# Tuning a minibinder against a putative pterin-4-alpha-carbinolamine dehydratase

The target is a bacterial protein, a putative pterin-4-alpha-carbinolamine dehydratase: MRLSEAEVRERLKGLPGWTYTGGRIEKRYPFRAFTDGLAFVNRVAAIAEALDHHPDVLLQYGSVTLMCTTHSEKGVTEKDFELAARCELALAEE

The starting design is a minibinder of 93 residues: SEAEIRRKAKKARREGIAALKELKALVKKYPRKSKVLRKVDVLLQVYIAELKEYAKNPKVAKLLRRVQRYHKKVKKILARAIEEEAREAARNQ

In silico complex, binder last:
């Protein structure tokens, strides 16, 4: 079920650096080495496959941007927050 | 339909049980890392919302109460971790 703007903004309090624009949540992750960004993309891909819920991913020279939305609901759902939180945990578990 | 709702409730309960076990293990491993605990908090909120959709099912309602109680515990653990990190940061400045 699509979340209201208020619900999205409340949930974002737990995800520093994630923003809500244009019916999606997104975050840009800087990486010094291009191959570190690619490695992160591969970790994100594994998470997305496990959840059967996939982000848009932009791999650039100095960053990776994740953009999460639920197309069938035309907005942000709990699945987008599950995906975002799992990706954040993958980086935090060093 | 009734059968579809029952199947979705059973699925939500199964996923909630697995998630609660996983999240408890993460908190036990990282009880003082606010960055990890914030994401656990987000995930608990996600699963609480999903379970609420099927709370007319008694087994789902029982699990929902367990997850809600654990969420309250995690919020306290997170608050303590934030305070400890703030005190440590202040001492190192």
């Amino acid at each position: 079920m699509r979340l209201s703007e208020a619900e999205v903004r409340e949930r974002l309090k737990g995800l520093p650096g994630w923003t809500y624009t244009g019916g999606r949540i997104e975050k840009r992750y800087p990486f010094r080495a291009f191959t570190d960004g690619l490695a992160f993309v591969n970790r994100v891909a594994a998470i997305a496959e496990a959840l059967d819920h996939h982000p848009d991913v932009l791999l650039q020279y100095g960053s990776v941007t994740l953009m999460c939305t639920t197309h069938s609901e035309k907005g942000v759902t709990e699945k987008d927050f599950e995906l975002a939180a799992r990706c954040e945990l993958a980086l935090a578990e060093e | 339909s009734e059968a579809e709702i029952r199947r979705k409730a059973k699925k939500a309960r199964r996923e909630g049980i697995a998630a609660l076990k996983e999240l408890k293990a993460l908190v036990k491993k990282y009880p003082r890392k606010s960055k990890v605990l914030r994401k656990v908090d987000v995930l608990l909120q996600v699963y609480i919302a999903e379970l609420k959709e099927y709370a007319k099912n008694p087994k789902v309602a029982k699990l929902l109460r367990r997850v809600q109680r654990y969420h309250k515990k995690v919020k306290k653990i997170l608050a303590r971790a934030i305070e400890e990190e703030a005190r440590e940061a202040a001492r190192n400045q």

The site consists mostly of two helical stretches of the target. One carries Arg11 and Gly14 and runs into a loop at Leu15 and Pro16. The other extends from Glu78 to Glu93, mixing nonpolar Phe81, Ala85 and Leu89 with charged residues such as Glu82 and Arg86. The binder lays its second helix against this surface, with further contacts from its first helix and the connecting loop.

All structures here, and all verdicts on whether binding rises, falls or holds, are computed rather than measured. Each mutant is built from and compared with the parent sequence, meaning the best design so far. Substitutions are always in the binder, and target residues are marked as such.

## 1. Glu22Arg

Q: What does Glu22Arg, a charge reversal in the first helix, do?

A: Predicted binding is weaker, so Glu22 stays. The glutamate forms a salt bridge with target Arg86, whereas arginine sets one positive charge beside another, a likely source of repulsion. Binder Tyr47 also loses its hydrogen bond to that target residue.

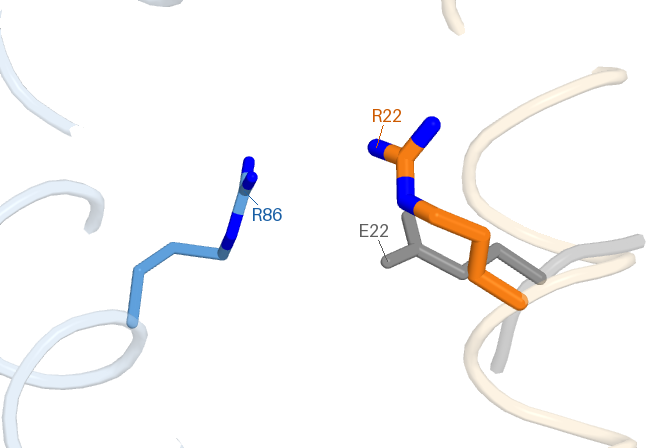
Glu22Arg beside target Arg86, with the old side chain in gray, the new one in orange and the target residue in blue. In every panel, a dashed line is a polar contact in that particular model; only those that persist from model to model count as bonds in the text.

## 2. Ala90Glu

Q: How does Ala90Glu, in the third helix, fare?

A: It is predicted to be harmless, but brings no gain and is not kept. Neither side chain makes lasting contact with the target, which probably explains the indifference.

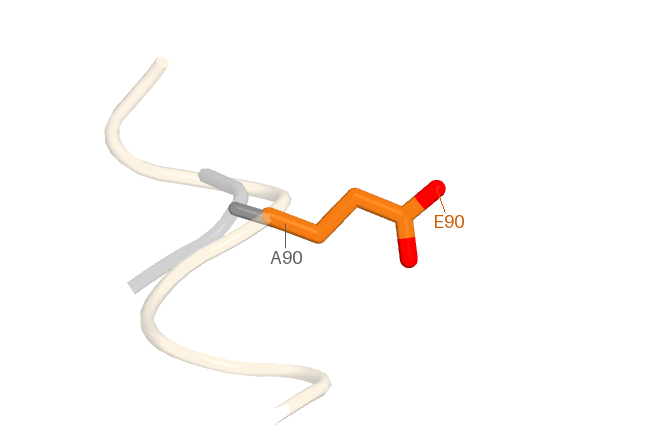
Ala90Glu, with no target residue near enough to draw.

## 3. Tyr30Asp/Arg38Leu

Q: What happens with Tyr30Asp in the loop and Arg38Leu in the second helix?

A: The pair is computed to be unfavorable and is dropped. Tyr30 rests against target Glu93, a contact the shorter aspartate does not maintain. Leu38 settles against target Gly14, which the arginine only grazes. Either substitution could be responsible for the loss.

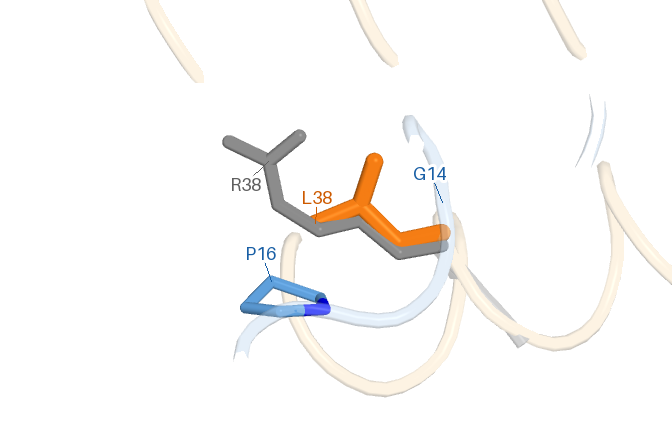
Arg38Leu with target Gly14 and Pro16.

## 4. Val46His

Q: How does the second helix respond to Val46His?

A: The predicted loss is large, and valine stays. Val46 sits against target Glu78 and Phe81, while the histidine mutant cannot be placed reliably on the target. A bigger, more polar ring probably fits poorly where a compact hydrocarbon meets the phenylalanine.

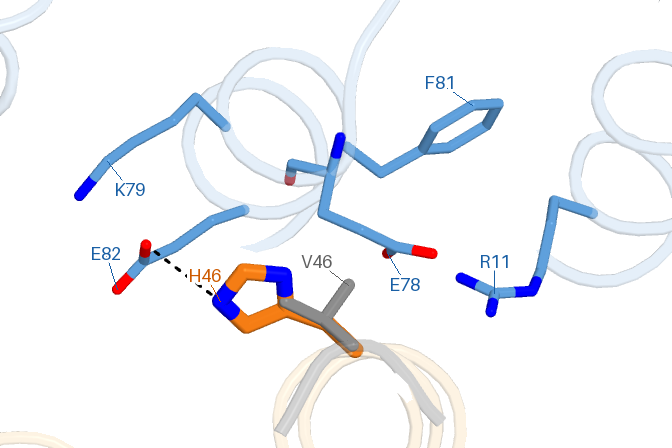
Val46His among target Arg11, Glu78, Lys79, Phe81 and Glu82.

## 5. Val42Ala

Q: What about Val42Ala, one helical turn earlier?

A: Predicted binding is far weaker, and the mutant is discarded. Val42 spans both sides of the site, touching target Arg11, Gly14, Leu15 and Ala85. With alanine, no dependable bound arrangement emerges. Removing valine's branches plausibly leaves a gap in the middle of the interface.

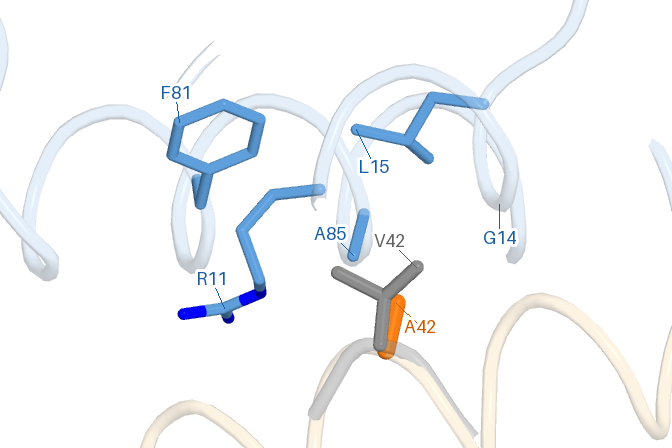
Val42Ala among target Arg11, Gly14, Leu15, Phe81 and Ala85.

## 6. Tyr47Asn

Q: What is the effect of Tyr47Asn, also in the second helix?

A: It is predicted to weaken binding and is not kept. Tyr47 leans on target Glu82 and hydrogen-bonds to both it and target Arg86. Asparagine can form hydrogen bonds too, but finds no stable partner on the target, presumably because it is too short.

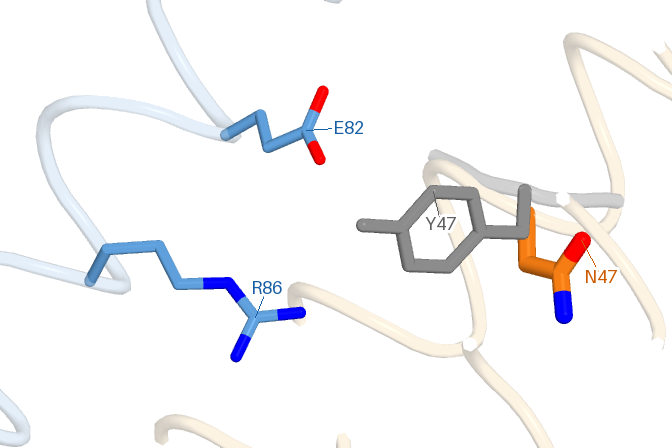
Tyr47Asn with target Glu82 and Arg86.

## 7. Tyr47Glu

Q: And Tyr47Glu, at the same position?

A: This is also a predicted loss, so tyrosine stays. Its packing and hydrogen bonds disappear, and a negative charge arrives near target Glu82. Repulsion may contribute, though the result with neutral asparagine suggests that losing the tyrosine is enough.

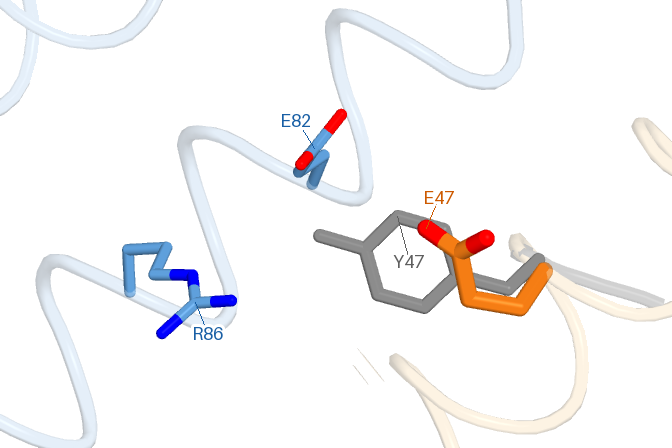
Tyr47Glu with target Glu82 and Arg86.

## 8. Ala12Leu/Glu50Trp

Q: What comes of Ala12Leu in the first helix with Glu50Trp in the second?

A: Predicted binding is stronger, and both substitutions enter the parent sequence. Glu50 holds a negative charge close to target Glu82, whereas tryptophan spreads a neutral ring over target Glu78, Lys79 and Glu82. Even charged side chains have hydrocarbon stems on which a ring can rest.

Elsewhere, binder Arg38 gains contact with target Pro16, while Tyr47 loses its packing against target Glu82 and its hydrogen bond to target Arg86. Position 12 stays off the interface, so Trp50 is the likelier cause, but it is not tested alone.

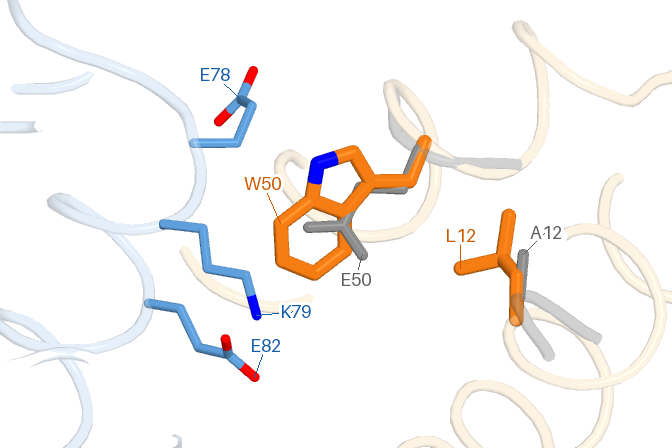
Glu50Trp and Ala12Leu, with target Glu78, Lys79 and Glu82.

## 9. Tyr30Arg/Leu43Tyr

Q: How does Tyr30Arg in the loop combine with Leu43Tyr in the second helix?

A: The pair is predicted to be very harmful and is dropped. In the parent sequence, Tyr30 touches target Glu93 and Leu43 nestles among target Glu82, Ala85 and Arg86. The mutant has no trustworthy placement. Tyrosine may be too bulky for the leucine's space, though the loop substitution could share the blame.

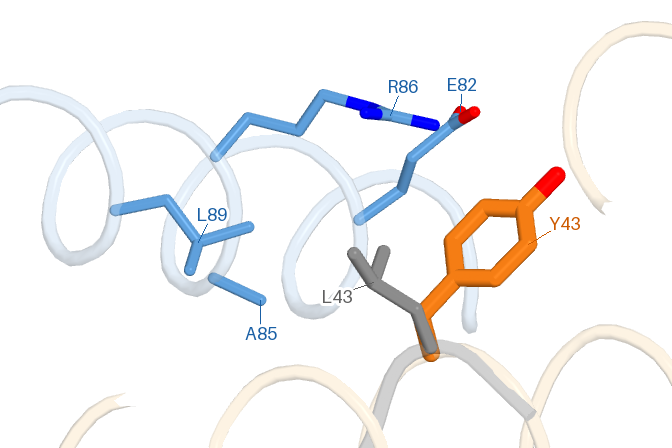
Leu43Tyr laid onto the parent sequence's pose, with target Glu82, Ala85, Arg86 and Leu89.

## 10. Tyr47Lys/Trp50Glu

Q: What if Tyr47Lys/Trp50Glu exchanges two rings for charges?

A: Predicted binding is weaker, and both rings stay. Lys47 replaces the tyrosine's hydrogen bond to target Glu82 with a salt bridge. Glu50, however, gives up the tryptophan's broad packing and returns a negative charge to the same neighborhood. The new bridge apparently cannot make up for what is lost.

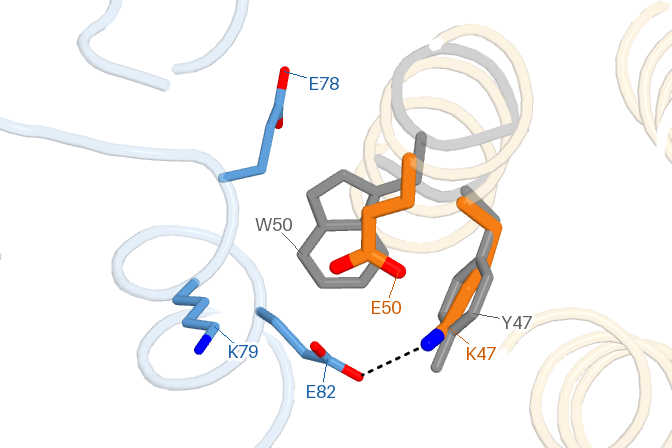
Trp50Glu and Tyr47Lys, with target Glu78, Lys79 and Glu82.

## 11. Leu26Phe/Ala49Arg

Q: What do Leu26Phe in the first helix and Ala49Arg in the second do together?

A: Predicted binding is about the same, and neither is kept. Phe26 retains the leucine's contact with target Leu89 and adds target Glu93. Ala49 touches only target Glu78, while arginine also reaches target Leu3 and forms salt bridges with target Glu7 and Glu78. These extra contacts bring no evident benefit, perhaps because water competes for charges at the rim.

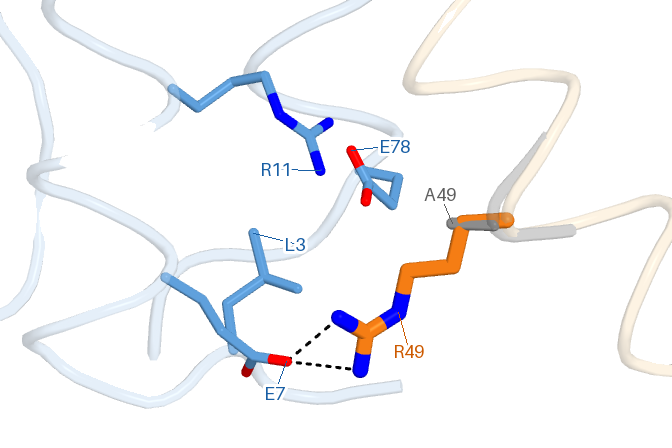
Ala49Arg with target Leu3, Glu7, Arg11 and Glu78.

## 12. Arg38Asn

Q: How does Arg38Asn, early in the second helix, fare?

A: It is predicted to strengthen binding and joins the parent sequence. Arginine lies against target Gly14 and Pro16, and in this model asparagine keeps only the glycine contact. The contacts do not explain the gain.

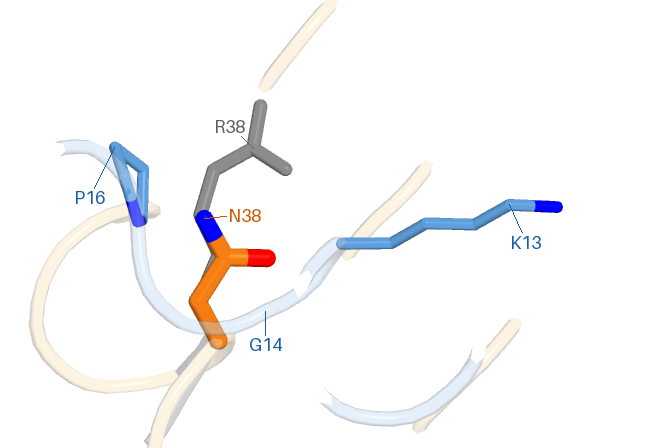
Arg38Asn with target Lys13, Gly14 and Pro16.

## 13. Lys39Pro

Q: What does Lys39Pro do next door?

A: It gives a predicted gain and is carried forward. Proline keeps the lysine's packing against target Ala85, Glu88 and Leu89, but loses contact with target Leu15 and the salt bridge to target Glu88. Binder Val42 now reaches target Phe81, while Tyr30 leaves target Glu93 and Tyr47 loses its hydrogen bond to target Glu82.

Proline disrupts the middle of a helix but is often accepted near its beginning. Here its rigid ring may help seat the helix on the target.

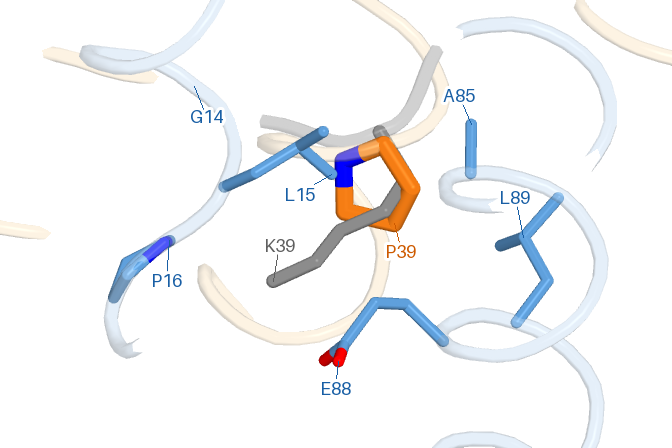
Lys39Pro with target Gly14, Leu15, Pro16, Ala85, Glu88 and Leu89.

## 14. Ala3Glu/Asn38Lys

Q: What follows from Ala3Glu, in the first helix, together with Asn38Lys?

A: The pair is computed to be neutral and is not adopted. Position 3 does not engage the target in either form. Asn38 touches target Gly14 and Pro16 in the current parent sequence, and lysine keeps only the latter. Binder Tyr30 regains target Glu93, with no net benefit.

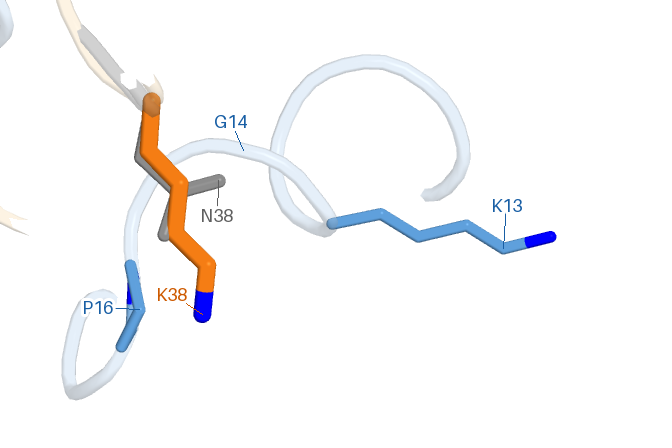
Asn38Lys with target Lys13, Gly14 and Pro16.

## 15. Pro39Val/Trp50His

Q: How does the second helix take Pro39Val/Trp50His?

A: Predicted binding is much weaker, so the parent sequence stands. Valine meets target Ala85, Glu88 and Leu89 just as proline does, but histidine keeps only target Glu78, letting go of target Lys79 and Glu82. Binder Leu26, Val36 and Val42 lose target Glu93, Leu89 and Phe81 respectively, although Tyr30 regains target Glu93 and Tyr47 its hydrogen bond to target Glu82. The smaller ring, the loss of proline's rigidity, or both could be at fault.

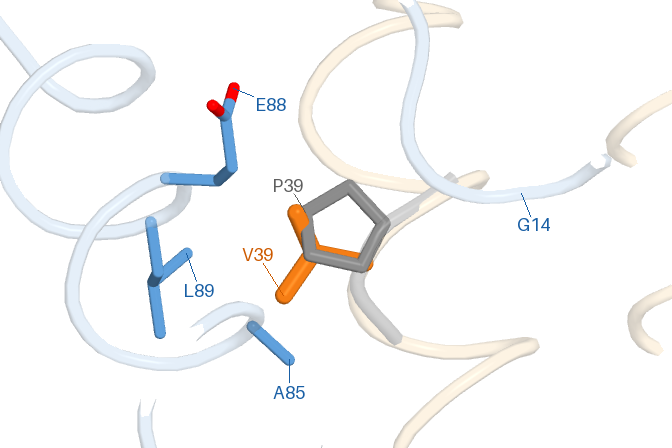
Pro39Val with target Gly14, Ala85, Glu88 and Leu89.

## 16. Val42Tyr/Leu43Phe

Q: What happens when Val42Tyr/Leu43Phe puts aromatic rings at the center of the interface?

A: The result is a large predicted loss, and neither is kept. Val42 fits among target Gly14, Leu15, Phe81 and Ala85, and Leu43 against target Glu82, Ala85 and Arg86. How the mutant would sit is uncertain, but the rings probably need more room than these close-set helices allow.

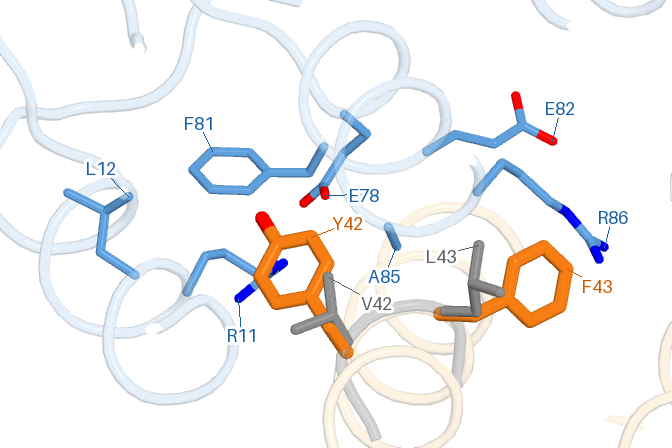
Val42Tyr/Leu43Phe laid onto the parent sequence's pose, with target Arg11, Leu12, Glu78, Phe81, Glu82, Ala85 and Arg86.

## 17. Ala49Val

Q: What is the effect of Ala49Val, farther along that helix?

A: Predicted binding is essentially unchanged, and alanine stays. Both side chains touch target Glu78, so the extra bulk seems to be accommodated without finding a new partner.

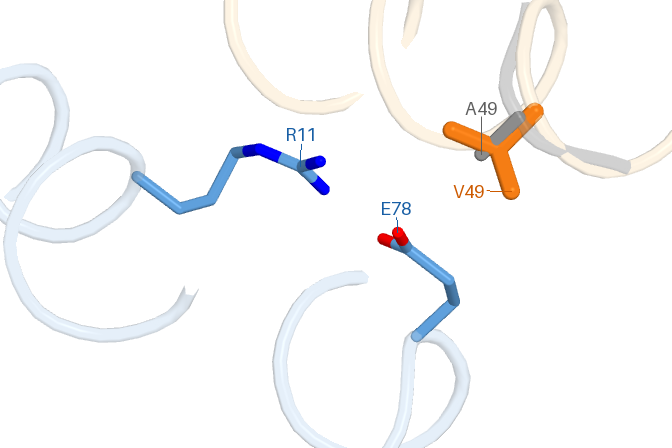
Ala49Val with target Arg11 and Glu78.

## 18. Lys33Arg/Val42Ile

Q: How does Lys33Arg, in the loop, fare alongside Val42Ile?

A: The pair is predicted to be harmless but no better, and is not kept. Arginine preserves the lysine's hydrogen bond to the backbone of target Ala92. Isoleucine keeps the valine's contacts and adds target Arg11, while binder Leu26 and Val36 lose target Glu93 and Ala92 respectively. Position 42 appears to accept a slightly larger branched hydrocarbon.

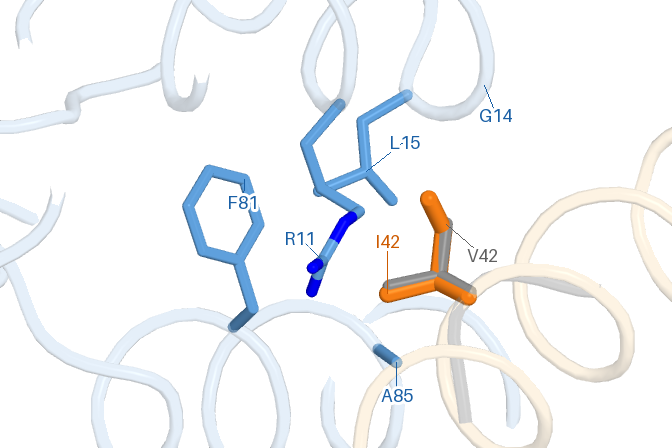
Val42Ile among target Arg11, Gly14, Leu15, Phe81 and Ala85.

## 19. Asn38Gly/Trp50Tyr

Q: What does Asn38Gly/Trp50Tyr do?

A: It is computed to make little difference, and the parent sequence is retained. Glycine only brushes target Gly14, where asparagine rests on both it and target Pro16, and binder Pro39 picks up target Leu15. Tyr50 loses target Lys79 but still covers target Glu78 and Glu82, adding a hydrogen bond to the latter. Another large ring can apparently stand in for tryptophan.

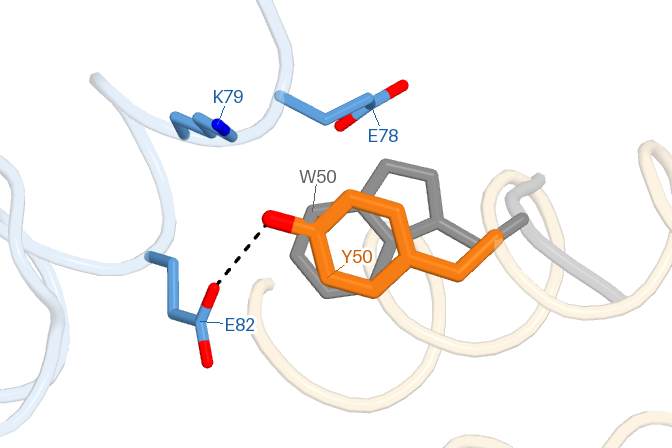
Trp50Tyr with target Glu78, Lys79 and Glu82.

## What this target wants from a binder

The best design carries Ala12Leu/Arg38Asn/Lys39Pro/Glu50Trp: SEAEIRRKAKKLRREGIAALKELKALVKKYPRKSKVLNPVDVLLQVYIAWLKEYAKNPKVAKLLRRVQRYHKKVKKILARAIEEEAREAARNQ

Its predicted binding is far stronger than that of the starting design, and its interface is modelled with confidence.

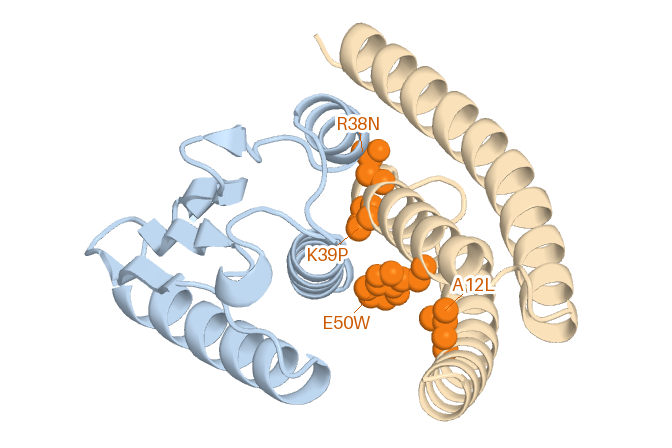
The final complex, with the target in pale blue, the binder in pale orange and side chains that differ from the start as orange spheres.

The predictions favor a helix with modestly sized aliphatic side chains at its center: Val42, Leu43 and Val46, set against the surface around target Phe81 and Ala85. Isoleucine also seems acceptable at 42. At one end they favor Pro39, against target Ala85, Glu88 and Leu89, and prefer asparagine to arginine at 38, although lysine and glycine are tolerated there in double mutants. At the other end, the paired substitutions point to a large aromatic ring at 50, lying over target Glu78 and Glu82.

Around this core, the predictions favor keeping Glu22 opposite target Arg86. Binder Leu26 and Val36 cover target Leu89, while Lys33 and Gln45 hydrogen-bond to the backbone of target Ala92 and to target Arg11 respectively. Position 49 looks permissive. Tyrosine is preferred to asparagine or glutamate at 47 in the starting design, though it has no lasting target contact in the final one.

The predictions argue against alanine at 42, histidine at 46 and, on the evidence of double mutants, aromatic rings at 42 or 43. They also disfavor a positive charge beside target Arg86 or a negative one beside target Glu82. Mutants with new salt bridges show no predicted gain, so a close fit along the central helix appears to matter more than extra charge pairs.